Interviewer: What is the target, and where does the binder sit?

Designer: It is the large ribosomal subunit protein uL5 from an unclassified Candidatus Micrarchaeota archaeon. A nanobody covers several of its strands and the surrounding loops. All structures and outcomes here are computed predictions, plausible but untested by experiment.

Interviewer: The target sequence is: MREILIDKVTVNIGVGTGGEALENAEKLLSELTGVKPVRTLAKKRNPVFKLRPGMEIGVKATLRKGKAEEFLKKAFASKKNTIPASAFDNMGNFSIGVKEYIDFPGAKYNPKIGMFGFDVCVTLRRRGYRVSRRKIAKSKIGKKHRITKEEAMEFVKNKFGVTIEGG

The starting nanobody, numbered sequentially rather than by an antibody scheme, is: ELQLVESGGGLVQAGGSLTVSCAASGSMTAYPLEGWSRQAPGKERELVAEIDNTGGTSYADTVKGRFTISRDNAKNTLYLQMNSLKPEDTAMYYCAALKVNDNTGYTTNYWGQGTQVTVSG

Computed backbone of the complex, before any changes:
């Protein structure tokens, strides 16, 4: 009987160019999340849009514990507390797209920043399990420690009162 | 999952004008780069115009001054206005959008099915 918890909420803004657009996205994400974002660098070339490895193509912020829950509640509200079952993967994680940041509760349009959308990616875990690191421990991670899509959907419905469509 | 559908292609006389459009199933504001590519028979696909999420644009040298890319965020629609058309502009025109994968730094391109533009001269 291991409880499902929110491990982290990652908020991402993709930006196709550096410079002012990237700085504005950084400022927006800092204001929305209350934490300092980090920049995302391209890993591979993209020949369609002439992207090269190492180009700055986005910003992200990672939220944990109470900040993650508060942010996620607002993200659900921006979608009228309704998300599709297809938003969940087979590991029980899910994502929410916020089309324009002004749809996010409490956000106000800032002409100096302009308009951006962002993705809210939610990683779930079970109590007592560390996702990123093992201490000196002899136990192995078994299939029963994984979170199924169905368990994740039930968790979200119960904890946040969200409607899941489809499925 | 963004779906892109092009329309507005057709037959046009050299020197004429045509606008192609790309309707998106979701917001294009969230995609950092959007654009138009074209592929003529027997040739490689080439990017002719792109627009970023700040409204900044760039164009291939072969279309500068003749083509204009624009976006209507309220309609989730991308446009390419083509003026002073030449027979060498004949091609299948494809709408594209770029998504940045959140934690990896990899990118994904979304494509439409294409719309044919034929310039007779």
């Amino acid at each position: 009987m291991r409880e499902i918890l929110i491990d982290k909420v990652t908020v991402n803004i993709g930006v196709g160019t550096g410079g002012e657009a990237l700085e504005n996205a950084e400022k927006l994400l800092s204001e929305l999340t209350g934490v300092k974002p980090v920049r995302t660098l391209a890993k591979k070339r993209n020949p369609v849009f002439k992207l090269r490895p190492g180009m700055e193509i986005g910003v992200k912020a990672t939220l944990r514990k109470g900040k993650a829950e508060e942010f996620l509640k607002k993200a659900f509200a921006s979608k009228k507390n309704t998300i599709p079952a297809s938003a969940f993967d087979n590991m029980g994680n899910f994502s929410i797209g916020v089309k324009e940041y002004i749809d996010f509760p409490g956000a106000k349009y800032n002409p100096k920043i302009g308009m951006f959308g962002f993705d809210v990616c939610v990683t779930l875990r079970r109590r007592g399990y560390r996702v990123s690191r093992r201490k000196i421990a002899k136990s192995k991670i078994g299939k029963k420690h994984r979170i199924t899509k169905e368990e994740a959907m039930e968790f979200v419905k119960n904890k946040f009162g969200v409607t899941i469509e489809g499925g | 999952e963004l779906q892109l559908v092009e329309s507005g292609g057709g037959l046009v006389q050299a020197g004429g004008s045509l606008t192609v459009s790309c309707a998106a199933s979701g917001s294009m504001t969230a995609y950092p780069l959007e654009g138009w590519s074209r592929q003529a028979p027997g040739k490689e696909r080439e990017l002719v115009a792109e627009i970023d999420n700040t409204g900044g644009t760039s164009y291939a040298d072969t279309v500068k001054g003749r083509f204009t890319i624009s976006r209507d965020n309220a309609k989730n629609t991308l446009y390419l206005q083509m003026n002073s058309l030449k027979p060498e502009d004949t091609a299948m025109y494809y709408c594209a959008a770029l998504k940045v994968n959140d934690n990896t730094g990899y990118t994904t391109n979304y494509w439409g099915q294409g719309t044919q533009v034929t310039v007779s001269g």

How do they meet?

Designer: CDR1 and CDR2 meet the target around G14 to G16 and A21. CDR3 runs along the target loop from K43 to L51, surrounding F49.

Interviewer: How does the binder swap Y106→S look for binding?

Designer: Unremarkable, with predicted binding about the same. This CDR3 tyrosine lies against target K43 and K44, while serine makes no lasting contact, so the ring seems to contribute little. The starting design remains the template, our best so far.

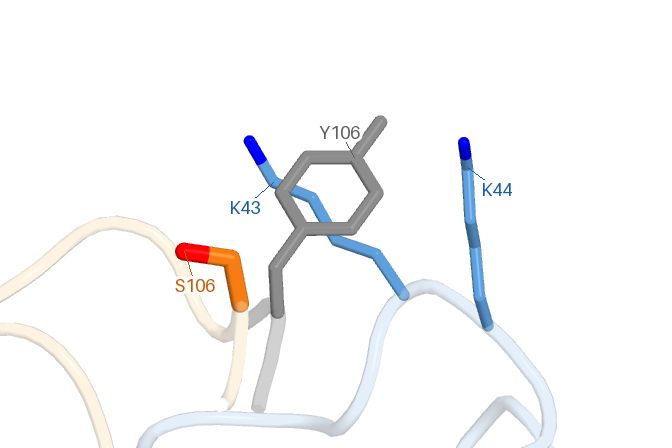
Y106→S beside target K43 and K44, with the old side chain gray, the new one orange and target residues blue. The close-ups each come from a single predicted structure, whose polar contacts are dashed; only those that persist from model to model count as bonds in the text.

Interviewer: Do P32→G and N53→Q together hurt or help?

Designer: They help predicted binding greatly, and both enter the template. In CDR1, proline rests on target G14 and V15, which glycine only grazes. In CDR2, glutamine keeps the hydrogen bond to the backbone of target G14, adds one to that of G117 and meets F116. Removing the proline may let the loop settle better, but this variant cannot separate the swaps.

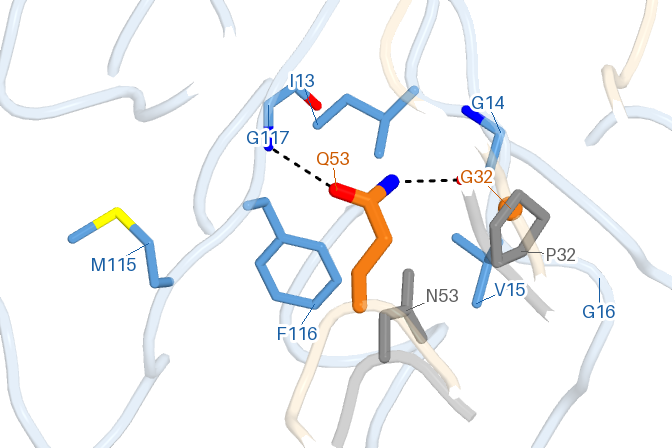
P32→G and N53→Q near target G14, V15, F116 and G117.

Interviewer: Is A30→M a gain-of-affinity swap?

Designer: Yes, predicted affinity improves, and the template takes it. Alanine in CDR1 touches target G117, with a backbone hydrogen bond to D119. Methionine spreads across target G97, K99, G117 and F118. Nearby, binder S27 meets target K99 and binder T29 gains hydrogen bonds to the target backbone. That broader fit apparently outweighs losing the bonds from binder Q53 to target G117 and binder N73 to target E100.

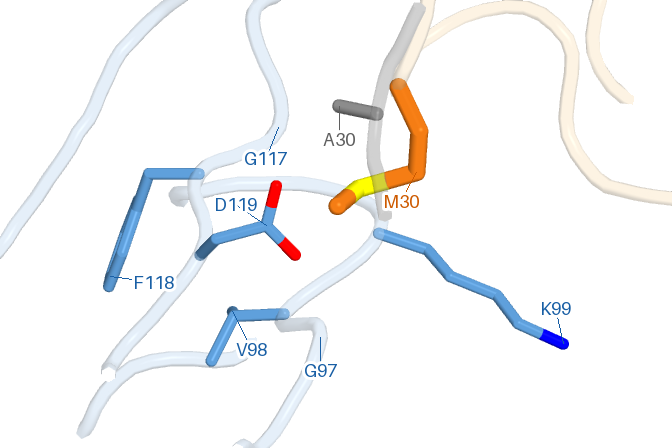
A30→M among target G97, K99, G117 and F118.

Interviewer: What's the verdict on T54→M with A97→M?

Designer: Neutral. Modelled binding is essentially unchanged, so the template stays. Methionine 54 in CDR2 reaches beyond target A21 to E20 and F116, while CDR3 position 97 only brushes target F49 either way. Contacts lost by binder L33 and D52 may offset the extra reach.

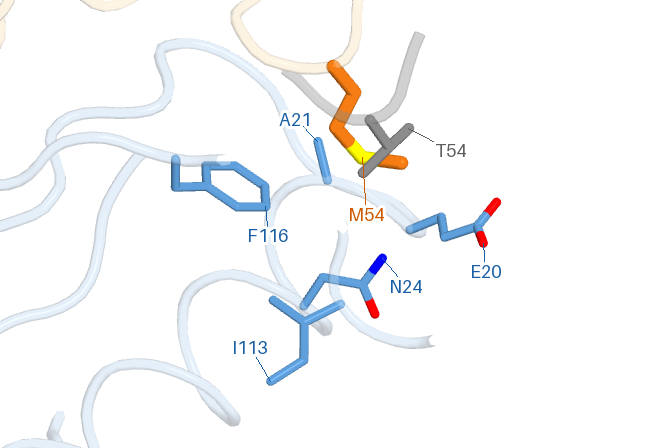
T54→M near target E20, A21 and F116.

Interviewer: Should the Y106→D variant bind worse than the template?

Designer: No, it should bind about the same, and it isn't kept. An acid might seem suited to target K43 and K44, but the short aspartate hardly reaches the lysines that tyrosine lies against.

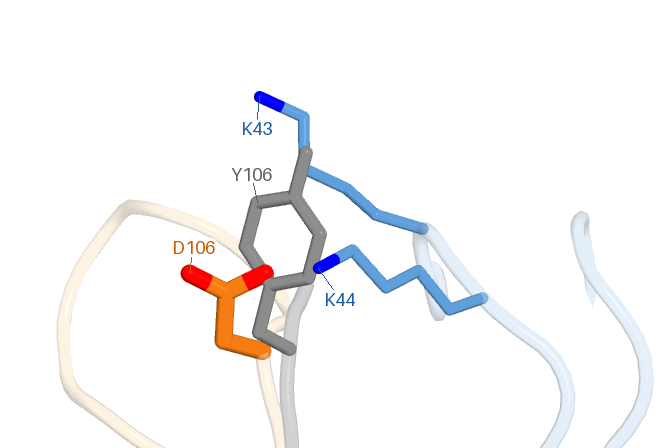
Y106→D beside target K43 and K44.

Interviewer: Any binding penalty from E50→F with G105→Y?

Designer: Yes, a predicted penalty, so both are dropped. Phenylalanine in CDR2 covers target G16, T17 and F49, where glutamate only skims F49. But tyrosine in CDR3 loses glycine's backbone hydrogen bond with target K43 and finds no steady partner. The binder shifts, and its S27 and T29 lose their hold. Those lost bonds may matter more than the added packing.

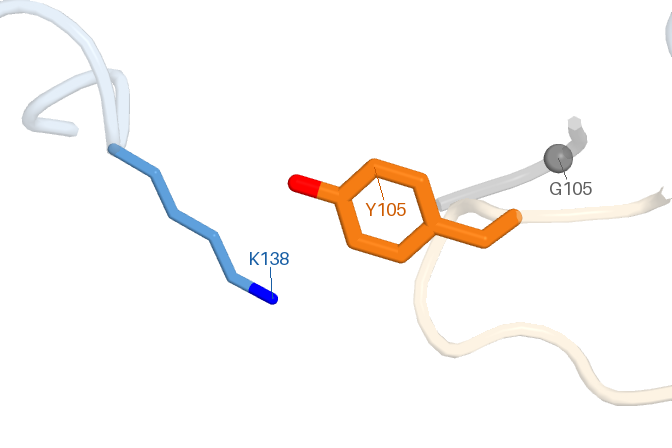
G105→Y with target K138, the old binder laid onto the new pose.

Interviewer: How does G32→F look?

Designer: Very poor; predicted binding deteriorates sharply, and glycine stays. Where glycine grazes target G14 and V15, the ring presses on both, plus G16 and I57. The binder moves, and its S27 and T29 lose their contacts with target K99 and G117. I infer that bulk here keeps CDR1 from seating closely.

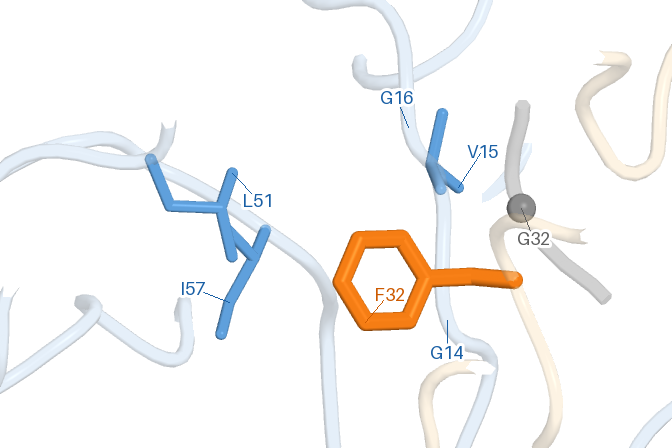
G32→F near target G14, V15, G16 and I57.

Interviewer: Does G32→Q with Q53→F hurt or help?

Designer: It hurts badly in the prediction, and neither is kept. Glutamine 32 leans on target G14. Phenylalanine 53 meets target I13 and G14, but its ring cannot supply the old hydrogen bond to G14. The pose shifts and the same CDR1 contacts go. Either swap could contribute.

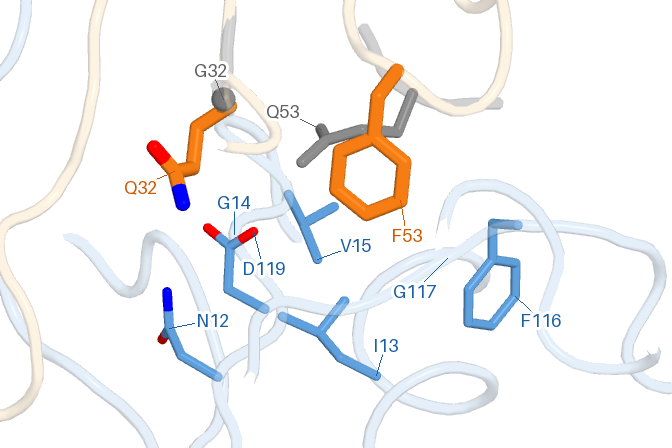
G32→Q and Q53→F near target I13, G14 and F116, the old binder laid onto the new pose.

Interviewer: Does T104→D with N109→Y gain affinity?

Designer: No, computed affinity falls steeply, so the template stands. Both are in CDR3, where position 104 has only glancing contact before and after. Binder N109, however, hydrogen-bonds to target N46 and lies against V48 and F49. Tyrosine touches N46 and F49 but gives up the bond and V48, and the binder shifts. That makes 109 the likelier cause, though it isn't isolated.

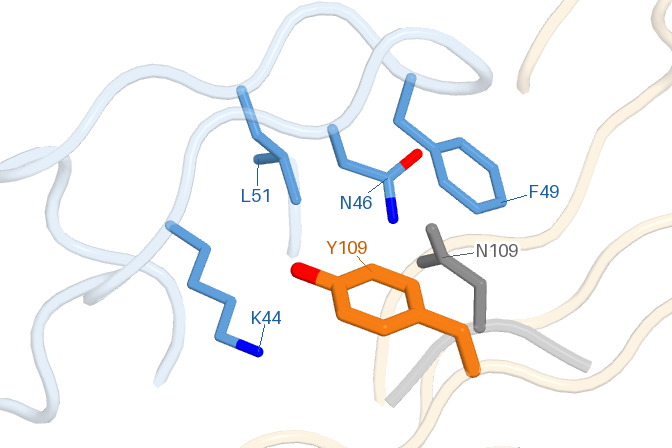
N109→Y near target N46 and F49, the old binder laid onto the new pose.

Interviewer: And the verdict on D102→A?

Designer: Favourable: predicted binding improves, and alanine joins the template. The CDR3 aspartate sits close to target D119, another negative charge. Alanine nestles against target N12 and G58, with a backbone hydrogen bond to T40, and binder N103 gains one to target K60. Relieving the repulsion probably lets the loop settle onto these strands.

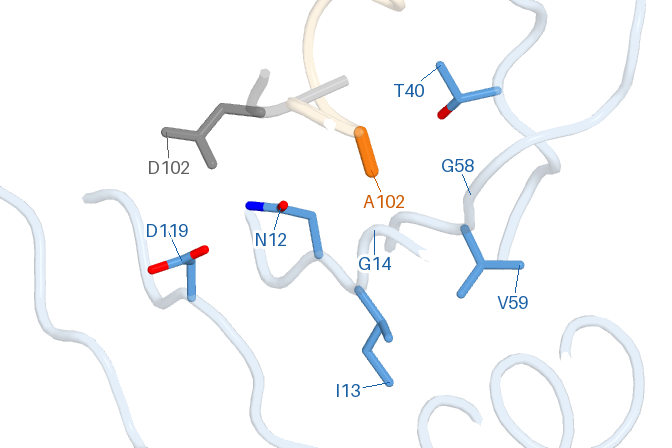
D102→A among target N12, T40, G58 and D119.

Interviewer: Should the M30→L variant bind worse?

Designer: No, it is expected to bind about equally, and methionine stays. Leucine covers the same target G97, K99 and G117, plus F118, which methionine misses in the current template. Either sizeable hydrophobic side chain seems to serve.

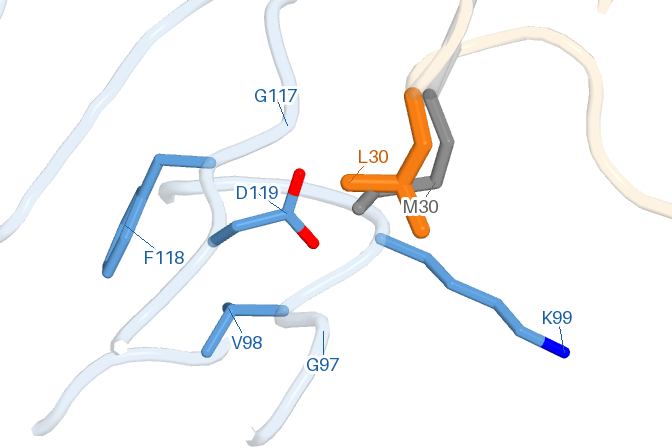
M30→L near target G97, K99, G117 and F118.

Interviewer: Any penalty from G32→E with L98→I?

Designer: Yes, a large predicted one, so neither carries forward. Glutamate fills the space beside target G14 and V15, and binder S27 and T29 again lose their grip. In CDR3, isoleucine keeps leucine's contact with target F49 but trades L51 for N46. The CDR1 losses resemble those with G32→F, although isoleucine may share the blame.

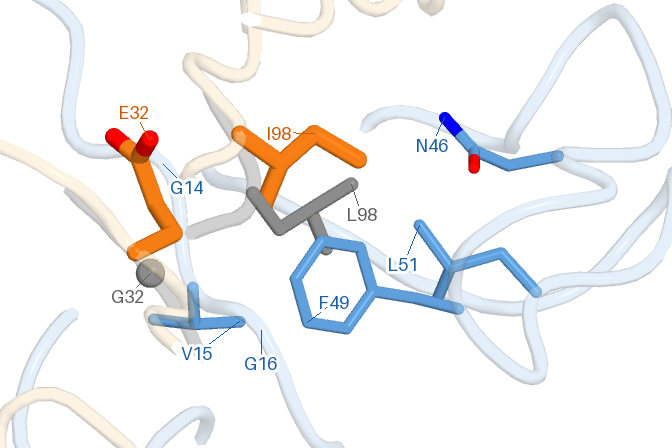
G32→E and L98→I near target G14, V15, N46 and F49.

Interviewer: How does L33→F look for binding?

Designer: Very poor; modelled binding is much weaker, and leucine stays. Both CDR1 side chains touch target G16, T17 and F49. Elsewhere, binder M30 loses target G97 and binder D52 loses target A21. The larger, stiffer ring may fit awkwardly, but these contacts don't explain so big a drop.

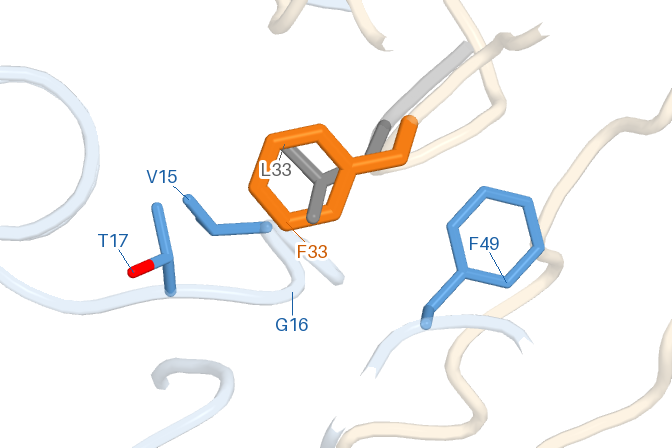
L33→F beside target G16, T17 and F49.

Interviewer: Do E34→W and Q53→N hurt or help?

Designer: They help predicted binding, and both enter the template. CDR1 position 34 only skims target F49 with either residue. Asparagine 53 stays against target F116 but loses the hydrogen bond to G14. Binder T29 and T54 gain contacts with target M115 and F116, respectively. That snugger fit may help, though the contacts don't reveal which swap is responsible. Glutamine 53 is evidently dispensable here.

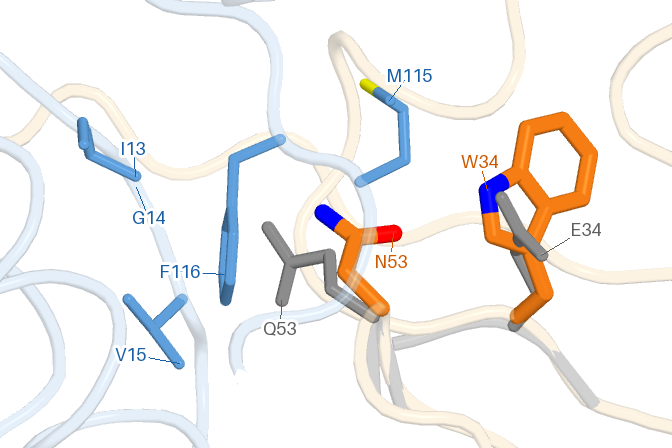
The E34→W and Q53→N variant near target G14, M115 and F116.

Interviewer: Is G32→Y with T54→V a gain in affinity?

Designer: No, predicted affinity drops greatly, and both are discarded. Tyrosine contacts target I13, G14, V15 and G117, even hydrogen-bonding to the G117 backbone. Valine keeps threonine's partners, target A21 and F116, and adds E20. Meanwhile binder T29 loses target M115 and binder D52 loses target A21. Crowding at 32 would fit the earlier variants, though valine's share is unknown.

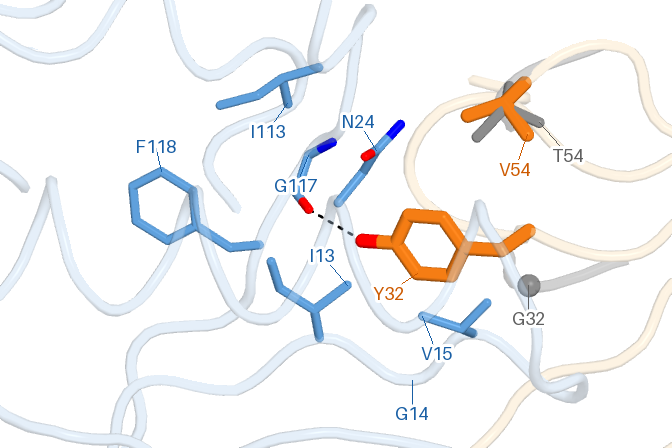
G32→Y and T54→V near target I13, G14, V15 and G117.

Interviewer: What's the verdict on Y106→D in this template?

Designer: Neutral, with computed binding about the same, so tyrosine stays. Aspartate exchanges the packing against target K43 and K44 for a faint touch on K43, and binder N109 loses contact with target F49. Position 106 again appears tolerant.

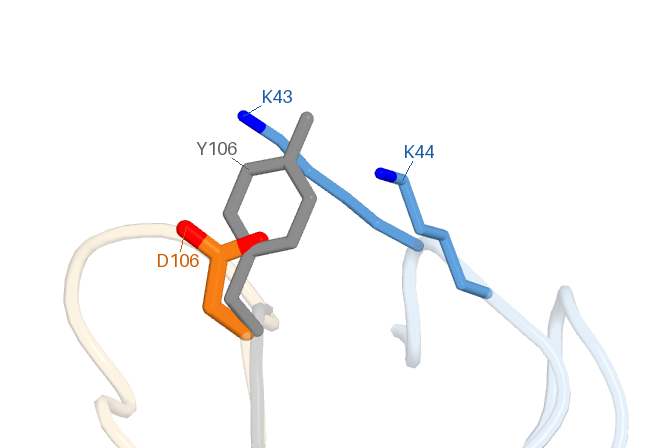
Y106→D next to target K43 and K44.

Interviewer: Should the L98→H variant bind worse than the template?

Designer: Yes, it is predicted to, and leucine stays. Histidine still touches target F49 and adds a hydrogen bond to N46. Burying a polar ring means stripping water from it, which may cost more than that bond repays.

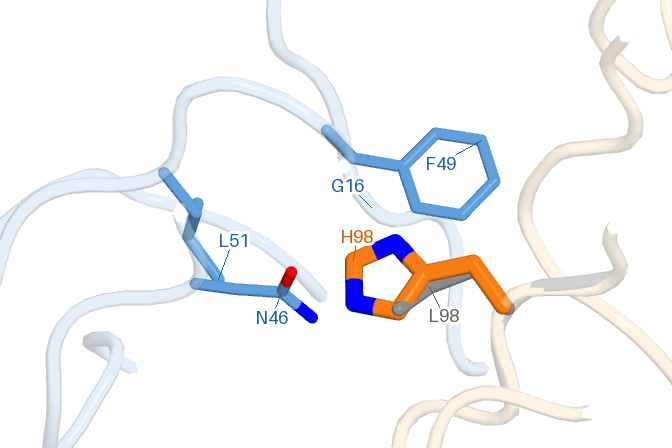
L98→H near target N46, F49 and L51.

Interviewer: Which design comes out best overall?

Designer: The one carrying A30→M, P32→G, E34→W and D102→A, with position 53 back at asparagine. It is predicted to bind far better than the start, with a confidently modelled interface.

Its sequence is: ELQLVESGGGLVQAGGSLTVSCAASGSMTMYGLWGWSRQAPGKERELVAEIDNTGGTSYADTVKGRFTISRDNAKNTLYLQMNSLKPEDTAMYYCAALKVNANTGYTTNYWGQGTQVTVSG

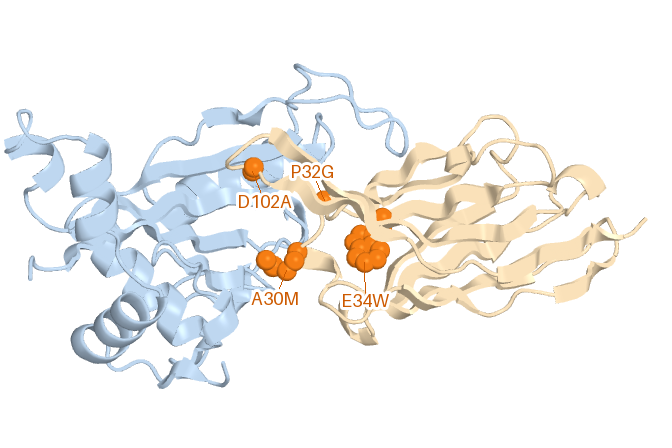
The final complex, with the target pale blue, the binder pale orange and side chains that differ from the start as orange spheres.

Interviewer: So what does this target want from a binder?

Designer: The predictions favor a close-fitting CDR1: glycine at 32 beside target G14 and V15, leucine at 33, and methionine or leucine at 30, with T29 hydrogen-bonding to the target backbone. Tryptophan 34 and asparagine 53 are supported only as a pair.

In CDR3, they favor nonpolar leucine 98 against target F49 and small, uncharged alanine at 102. The best design also pairs binder K99 with target D119 in a salt bridge, and keeps hydrogen bonds from binder G105 to target K43 and from binder T107 and N109 to target N46. Position 106 accepts tyrosine, serine or aspartate.

They argue against bulk at 32, phenylalanine at 33, histidine at 98 and negative charge near target D119. Tyrosine at 105 or 109 is suspect too, though seen only in paired swaps. Extra contact seems worthwhile only when the neighbouring loops stay seated.